# A minibinder against an ABM domain-containing protein

The starting design was a 92-residue minibinder that rested its first helix and first strand against a largely helical patch of an ABM domain-containing protein from Alphaproteobacteria.

Target sequence: MALVLPDLPPPATGEHTPYCIIAKHRAAPGQGEALVTRMLEDLEATRSETGCLQFHIHRDRSDPDLIVIYEVWRSVDAVKSHFSEAYVQRFVVDGGELEPGDMETQWLEMLSPYASGRDPR

Starting design: MSKREELEELYEEVKEFVEEVIREFGEEANLYFMPIPLRPEEAEEYGGARFIVVFILPDNSTVEMTADEFREHREEVKRLLLRLLEEIKRAQ

Predicted starting complex, target first:
């Protein structure tokens, strides 16, 4: 079953830091660039969600068909809200042949205080 | 109707429904939903359905049904979700 959210682990008791996700998307062989191109179409919409703190799309340096998204959300509710967006559901339909398998996801508890103020330049 | 068009129609139907549930509940509720397209192999498990609808309650529990079951039993689903929202509120 390719359900997106049956394993959305709840925050730990007392947790108040952002909810982090490492999402590993495996493109069909040779389709990594096409998958990234499709993902980039939704990047601005995703980053514009109030609950989105960081959303960065990466290609594995050794495997061009392995695309990894690092996501930081204000809360688990922000994650639920994101997955409820029409454009996200549209991506699931549009991307079916580009990504035929299930996504591998790590649902992460942030144990350090959140910080985002440094300019990477 | 293409799968993309079916999704768009279903999404709007379920979105309107959830707005009705929240309005009838009468206060803020973290009730979310996802229409999920089924792959052909998954559809077999659901009697040939092309989509399911998942409602996600404030305690992260879920209620799932096919899109056809949702449309056929809309008022019963509304009553169920309102009852569950009230039960969750009282457990807080």
């Amino acid at each position: 079953m390719a359900l997106v959210l049956p394993d959305l682990p709840p925050p730990a008791t007392g947790e108040h830091t952002p909810y982090c996700i490492i999402a590993k998307h495996r493109a069909a062989p040779g389709q990594g660039e096409a998958l990234v191109t499709r993902m980039l179409e939704d990047l601005e919409a995703t980053r514009s969600e109030t609950g989105c703190l960081q959303f960065h799309i990466h290609r594995d340096r050794s495997d061009p068909d392995l695309i990894v998204i690092y996501e930081v959300w204000r809360s688990v509710d922000a994650v639920k809200s994101h997955f409820s967006e029409a454009y996200v559901q549209r991506f699931v339909v549009d991307g079916g042949e580009l990504e035929p398998g299930d996504m591998e996801t790590q649902w992460l508890e942030m144990l350090s205080p959140y910080a985002s103020g440094r300019d990477p330049r | 109707m293409s799968k993309r068009e079916e999704l768009e129609e279903l999404y709007e139907e379920v979105k309107e429904f959830v707005e009705e549930v929240i309005r009838e509940f009468g206060e803020e509720a973290n009730l979310y939903f996802m229409p999920i397209p089924l792959r052909p192999e998954e559809a077999e498990e659901y009697g040939g359905a092309r989509f399911i609808v998942v409602f996600i309650l404030p305690d992260n529990s879920t209620v799932e049904m096919t899109a056809d079951e949702f449309r056929e039993h809309r008022e019963e689903v509304k009553r169920l979700l309102l009852r569950l929202l009230e039960e969750i509120k009282r457990a807080q």

The binder's first helix met target residues from Ser84 to Asp94, and its first strand ran past target Lys80, Phe83, Gln89 and Val93. Just beyond that strand, binder Arg39 reached the target loop around Pro100.

All structures and outcomes were computed, not measured, with each effect inferred by comparing predicted interfaces. Each variant was built on the best design so far, the incumbent, and judged against it.

## p.Glu8Arg/p.Tyr46Arg

Binder Glu8, in the first helix, formed a salt bridge with target Arg90, while Tyr46, in the second, grazed target Met1. The variant probably bound far worse, according to the prediction. It could not be placed reliably on the target. Repulsion between the new Arg8 and target Arg90 was a plausible cause, though neither substitution was tested alone.

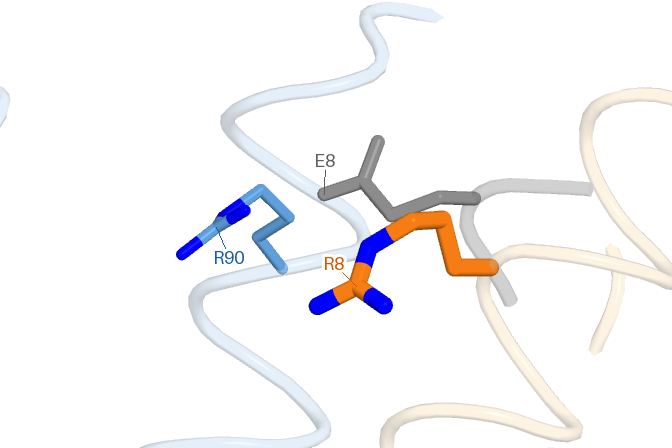
The p.Glu8Arg substitution, with the old side chain in gray, the new one in orange and target Arg90 in blue. These views use one predicted model apiece and draw its polar contacts as dashes; the description keeps to bonds found in a majority of the models.

## p.Glu8Gln

Glutamine removed the charge with which binder Glu8 paired with target Arg90. This rendered the binder less potent in the model. Gln8 only brushed Arg90, and binder Arg4 no longer leaned on it, suggesting that the charge pair helped seat the helix.

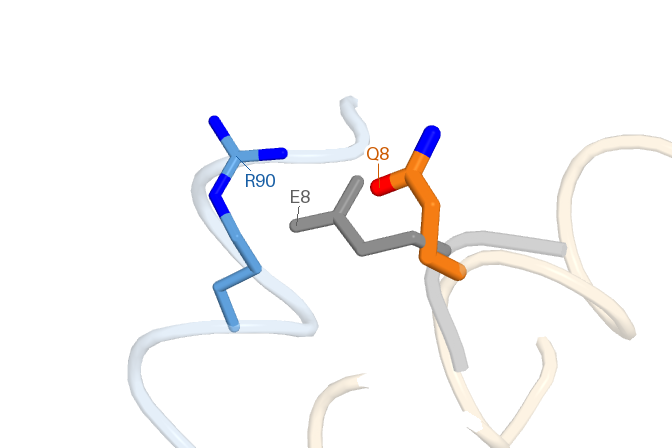
The p.Glu8Gln substitution beside target Arg90.

## p.Glu45Ala/p.Leu57Arg

Binder Glu45, in the second helix, had no lasting target contact, and Leu57, in the second strand, skimmed target Lys80. Adding these substitutions was expected to leave binding about the same. Arg57 hydrogen-bonded to Lys80 through its backbone, which requires no arginine, and Ala45 stayed off the interface.

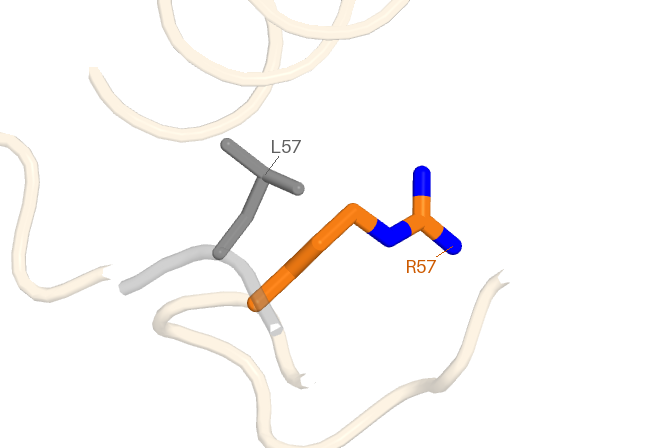
The p.Leu57Arg substitution, with no target residue near enough to draw.

## p.Val14Ile

Binder Val14, in the first helix, made no consistent contact with the target. Under p.Val14Ile, the modelled interface became neither stronger nor weaker. Isoleucine made none either, so its extra carbon presumably had nothing to engage.

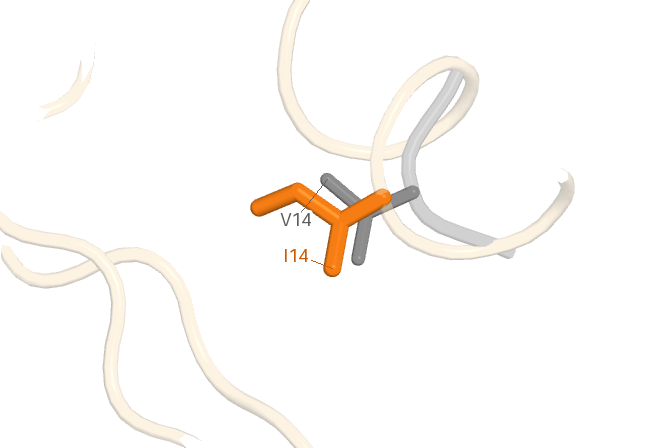
The p.Val14Ile substitution, with no target residue in drawing range.

## p.Tyr11His

Binder Tyr11 lay against target Ser84, Glu85 and Ala86, hydrogen-bonding to the backbone of Ser84 and Ala86. With histidine there, the binder likely ranked alongside the incumbent in predicted affinity. His11 kept those bonds, so another polar ring apparently sufficed.

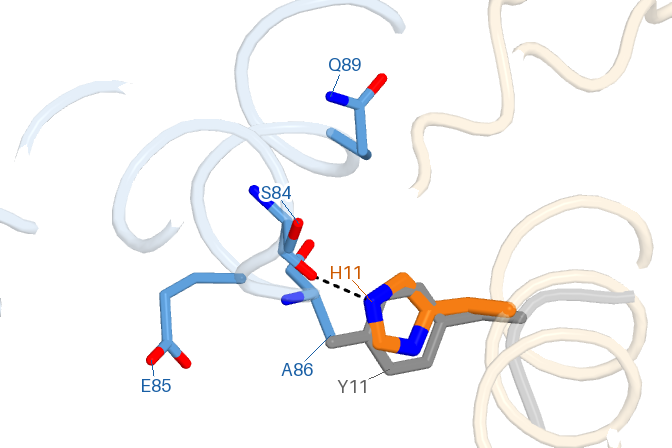
The p.Tyr11His substitution with target Ser84, Glu85, Ala86 and Gln89.

## p.Glu8Asp/p.Pro35Ile

Binder Glu8 paired with target Arg90, and Pro35, in the first strand, rested on target Gln89. The variant was predicted to bind far better and became the incumbent. Asp8 kept the salt bridge, while the Ile35 backbone gained a hydrogen bond to Gln89. Replacing proline frees a backbone NH, which may explain that bond, but the two substitutions' contributions could not be separated.

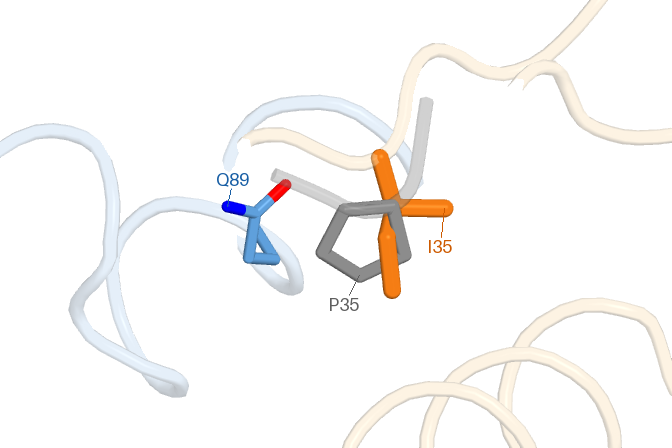
The p.Pro35Ile substitution beside target Gln89.

## p.Arg4Lys/p.Phe51Trp

Binder Arg4 formed a salt bridge with target Asp94 near the like-charged target Arg38 and Arg90. Binder Phe51, in the second strand, grazed target Val93. The substitutions left predicted potency essentially unchanged. Lys4 kept the bridge without the close like charges, and Trp51 settled on Val93 as binder Leu7 left it, possibly an even trade.

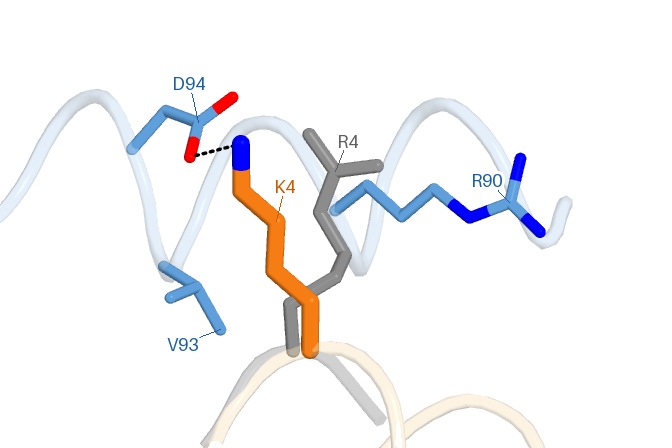
The p.Arg4Lys substitution with target Arg90, Val93 and Asp94.

## p.Phe33Ser

Binder Phe33, in the first strand, pressed on target Ser84 and made a backbone hydrogen bond to it. Introducing serine was expected to weaken binding. Ser33 retained only glancing contacts, and binder Tyr11 lost its bond to target Ala86. The ring may have held both strand and helix in position.

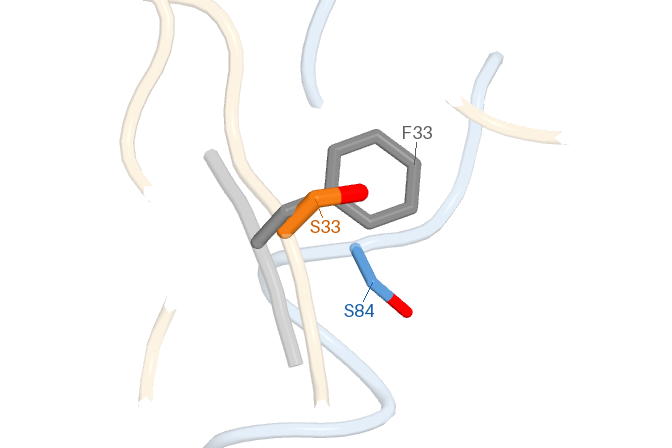
The p.Phe33Ser substitution beside target Ser84.

## p.Glu42Ser/p.Phe51Ala

Binder Glu42, in the second helix, lightly touched target Met1, as Phe51 did target Val93. Under these substitutions, the computed interface became much weaker. Neither new residue held a target contact, and binder Lys3 and Leu7 lost packing against the target. Removing the Phe51 ring may have left the first helix unsupported, although Ser42 could also have contributed.

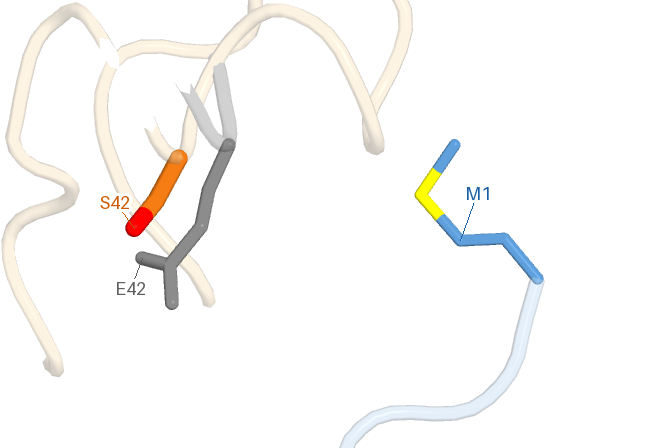
The p.Glu42Ser substitution beside target Met1.

## p.Arg39Lys

Binder Arg39 hydrogen-bonded to the backbone of target Pro100 and formed a salt bridge with target Asp102. With lysine, the design was predicted to rank level with the incumbent. Lys39 kept only the hydrogen bond, suggesting that this salt bridge added little.

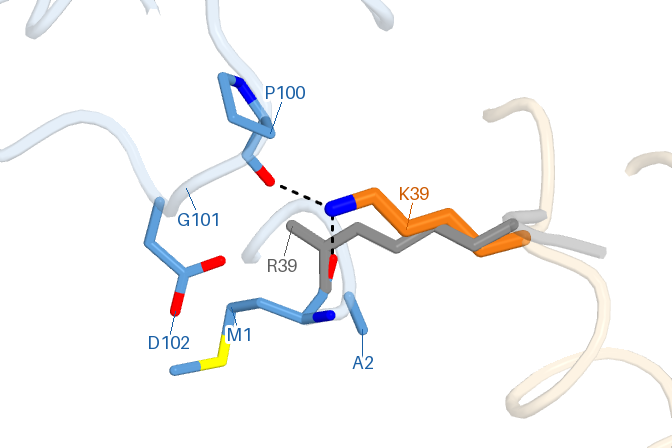
The p.Arg39Lys substitution with target Met1, Ala2, Pro100, Gly101 and Asp102.

## p.Tyr32Gln/p.Ile56Trp

Binder Tyr32, in the first strand, covered target Lys80 and Ser81, and Ile56, in the second, also met Lys80. As modelled, the variant probably bound worse. Gln32 hydrogen-bonded to Ser81 but gave up the packing, while Trp56 reached target Pro6, Leu8, Lys80 and Phe83. Either the lost ring or tryptophan's bulk could have outweighed the added contacts.

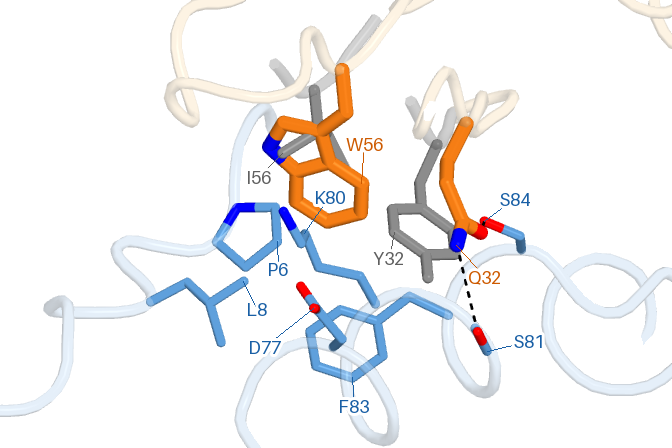
The p.Tyr32Gln/p.Ile56Trp substitutions among target residues including Pro6, Leu8, Lys80, Ser81 and Phe83.

## p.Tyr32His/p.Ile56Leu

The same binder residues, both resting on target Lys80, became histidine and leucine. This rendered the binder neither more nor less potent in the prediction. His32 preserved the packing and hydrogen-bonded to target Ser81, and Leu56 stayed on Lys80. Similar shapes seemingly did similar work.

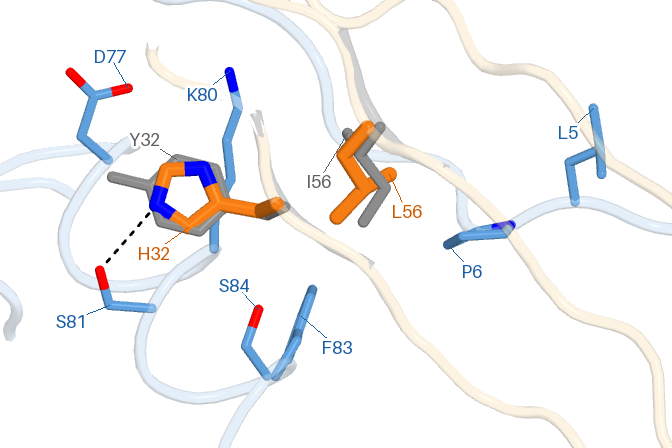
The p.Tyr32His/p.Ile56Leu substitutions among target residues including Lys80, Ser81 and Phe83.

## p.Leu7Phe/p.Tyr11Lys

In the binder's first helix, Leu7 nestled against target Gln89, Arg90 and Val93, and Tyr11 bonded to the target backbone at Ser84 and Ala86. Adding both substitutions was expected to make binding far weaker. No dependable arrangement of the complex emerged, leaving no contacts to interpret. Crowding by Phe7 and loss of the tyrosine ring were both possible causes.

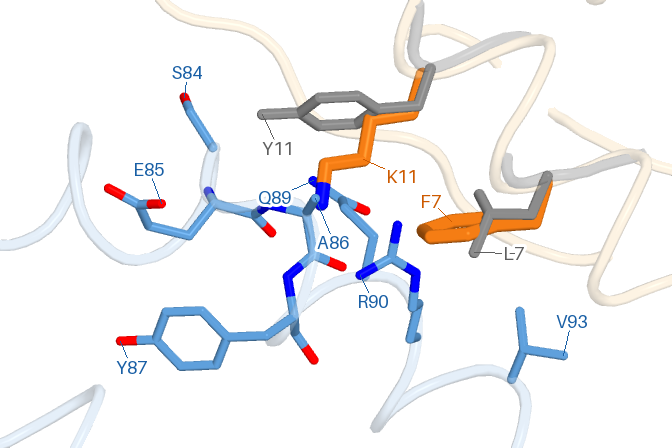
The p.Leu7Phe/p.Tyr11Lys variant laid onto the incumbent's pose, with target residues including Ser84, Ala86, Gln89, Arg90 and Val93.

## p.Tyr46Phe

Binder Tyr46 had no persistent target contact in the incumbent. Under p.Tyr46Phe, the predicted interface stayed about as strong. Phe46 also stood clear of the target, so the hydroxyl appeared dispensable.

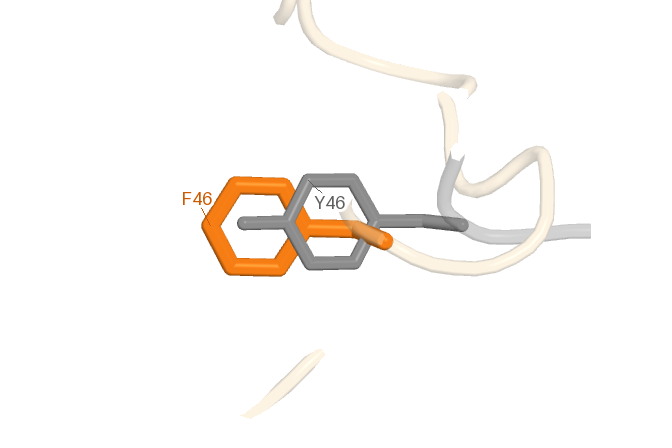
The p.Tyr46Phe substitution, with no target residue close enough to show.

## p.Phe51Ile

Binder Phe51 only just reached target Val93. With isoleucine, the binder likely fell far below the incumbent in predicted affinity. Ile51 had no stable target contact, and binder Lys3 again came off Val93. Since tryptophan had been tolerated, a large ring here probably braced the binder's own contact surface.

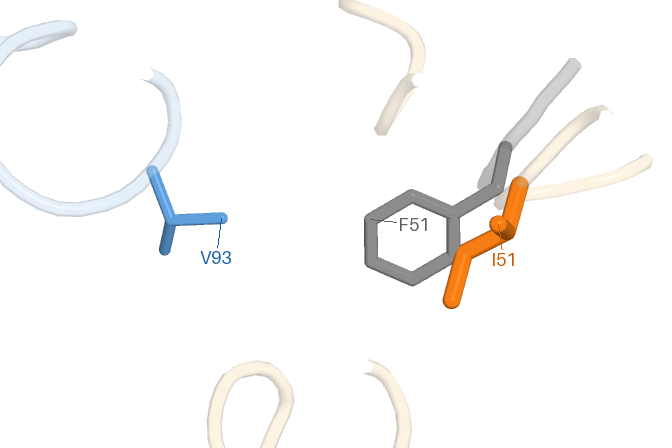
The p.Phe51Ile substitution beside target Val93.

## p.Ile56Phe

Binder Ile56 leaned on target Lys80. The phenylalanine variant was predicted to bind better and became the incumbent. Phe56 kept Lys80 and added target Phe83, while binder Asn60 gained contact with target Pro10. The ring plausibly filled a hydrophobic space that isoleucine and leucine left open. Tryptophan had also reached Phe83, but with more bulk and alongside another substitution.

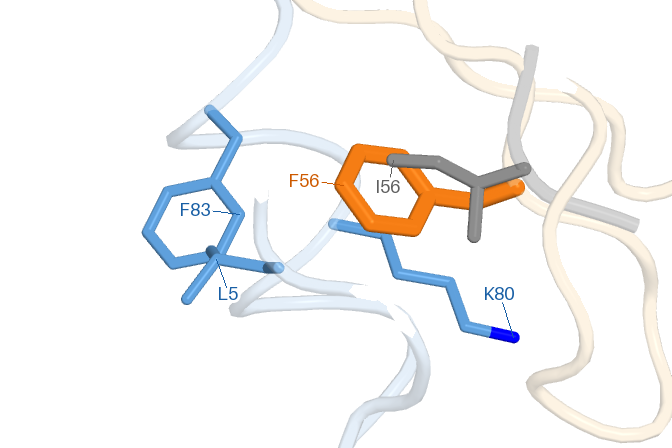
The p.Ile56Phe substitution with target Leu5, Lys80 and Phe83.

## p.Leu7Lys

Binder Leu7 sat against target Gln89, Arg90 and Val93. Lysine rendered the binder far less potent in the model. Lys7 hydrogen-bonded to Gln89 and still touched Val93 but lost Arg90, and binder Ile35 lost its packing on Gln89. The new bonds probably could not offset placing a positive charge in a snug site beside Arg90.

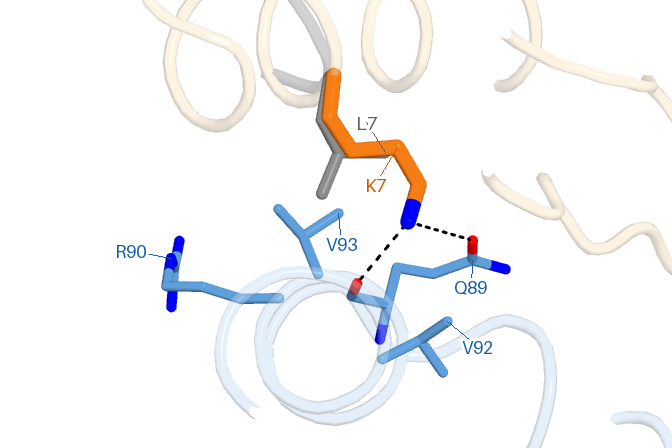
The p.Leu7Lys substitution with target Gln89, Arg90, Val92 and Val93.

## The resulting design

The best design carried p.Glu8Asp/p.Pro35Ile/p.Ile56Phe. It was predicted to bind far better than the start, with a confidently modelled interface.

Final sequence: MSKREELDELYEEVKEFVEEVIREFGEEANLYFMIIPLRPEEAEEYGGARFIVVFFLPDNSTVEMTADEFREHREEVKRLLLRLLEEIKRAQ

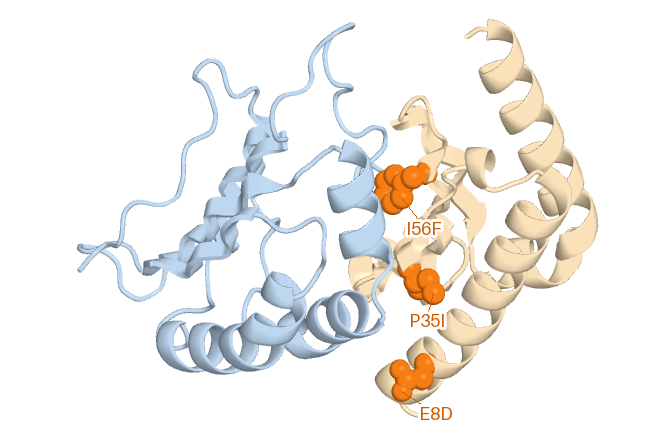
The whole final complex, with the target in pale blue, the binder in pale orange and the p.Glu8Asp/p.Pro35Ile/p.Ile56Phe side chains as orange spheres.

## What the target wanted from a binder

On the binder's first helix, the predictions favored a positive residue at position 4 for target Asp94, leucine at 7 against target Gln89, Arg90 and Val93, an acid at 8 for Arg90, and a hydrogen-bonding ring at 11.

On the strands, they favored rings at 32 and 33 over the target's Lys80 to Ser84 stretch, a large aromatic at 51, and phenylalanine at 56 against target Lys80 and Phe83. Isoleucine at 35, its backbone bonded to target Gln89, was favored together with Asp8.

Conservative substitutions at binder positions 14, 39 and 46 made little difference. The predictions argued against neutralizing or reversing the charge at 8, putting lysine at 7, or removing the rings at 33 and 51, even though the latter scarcely touched the target.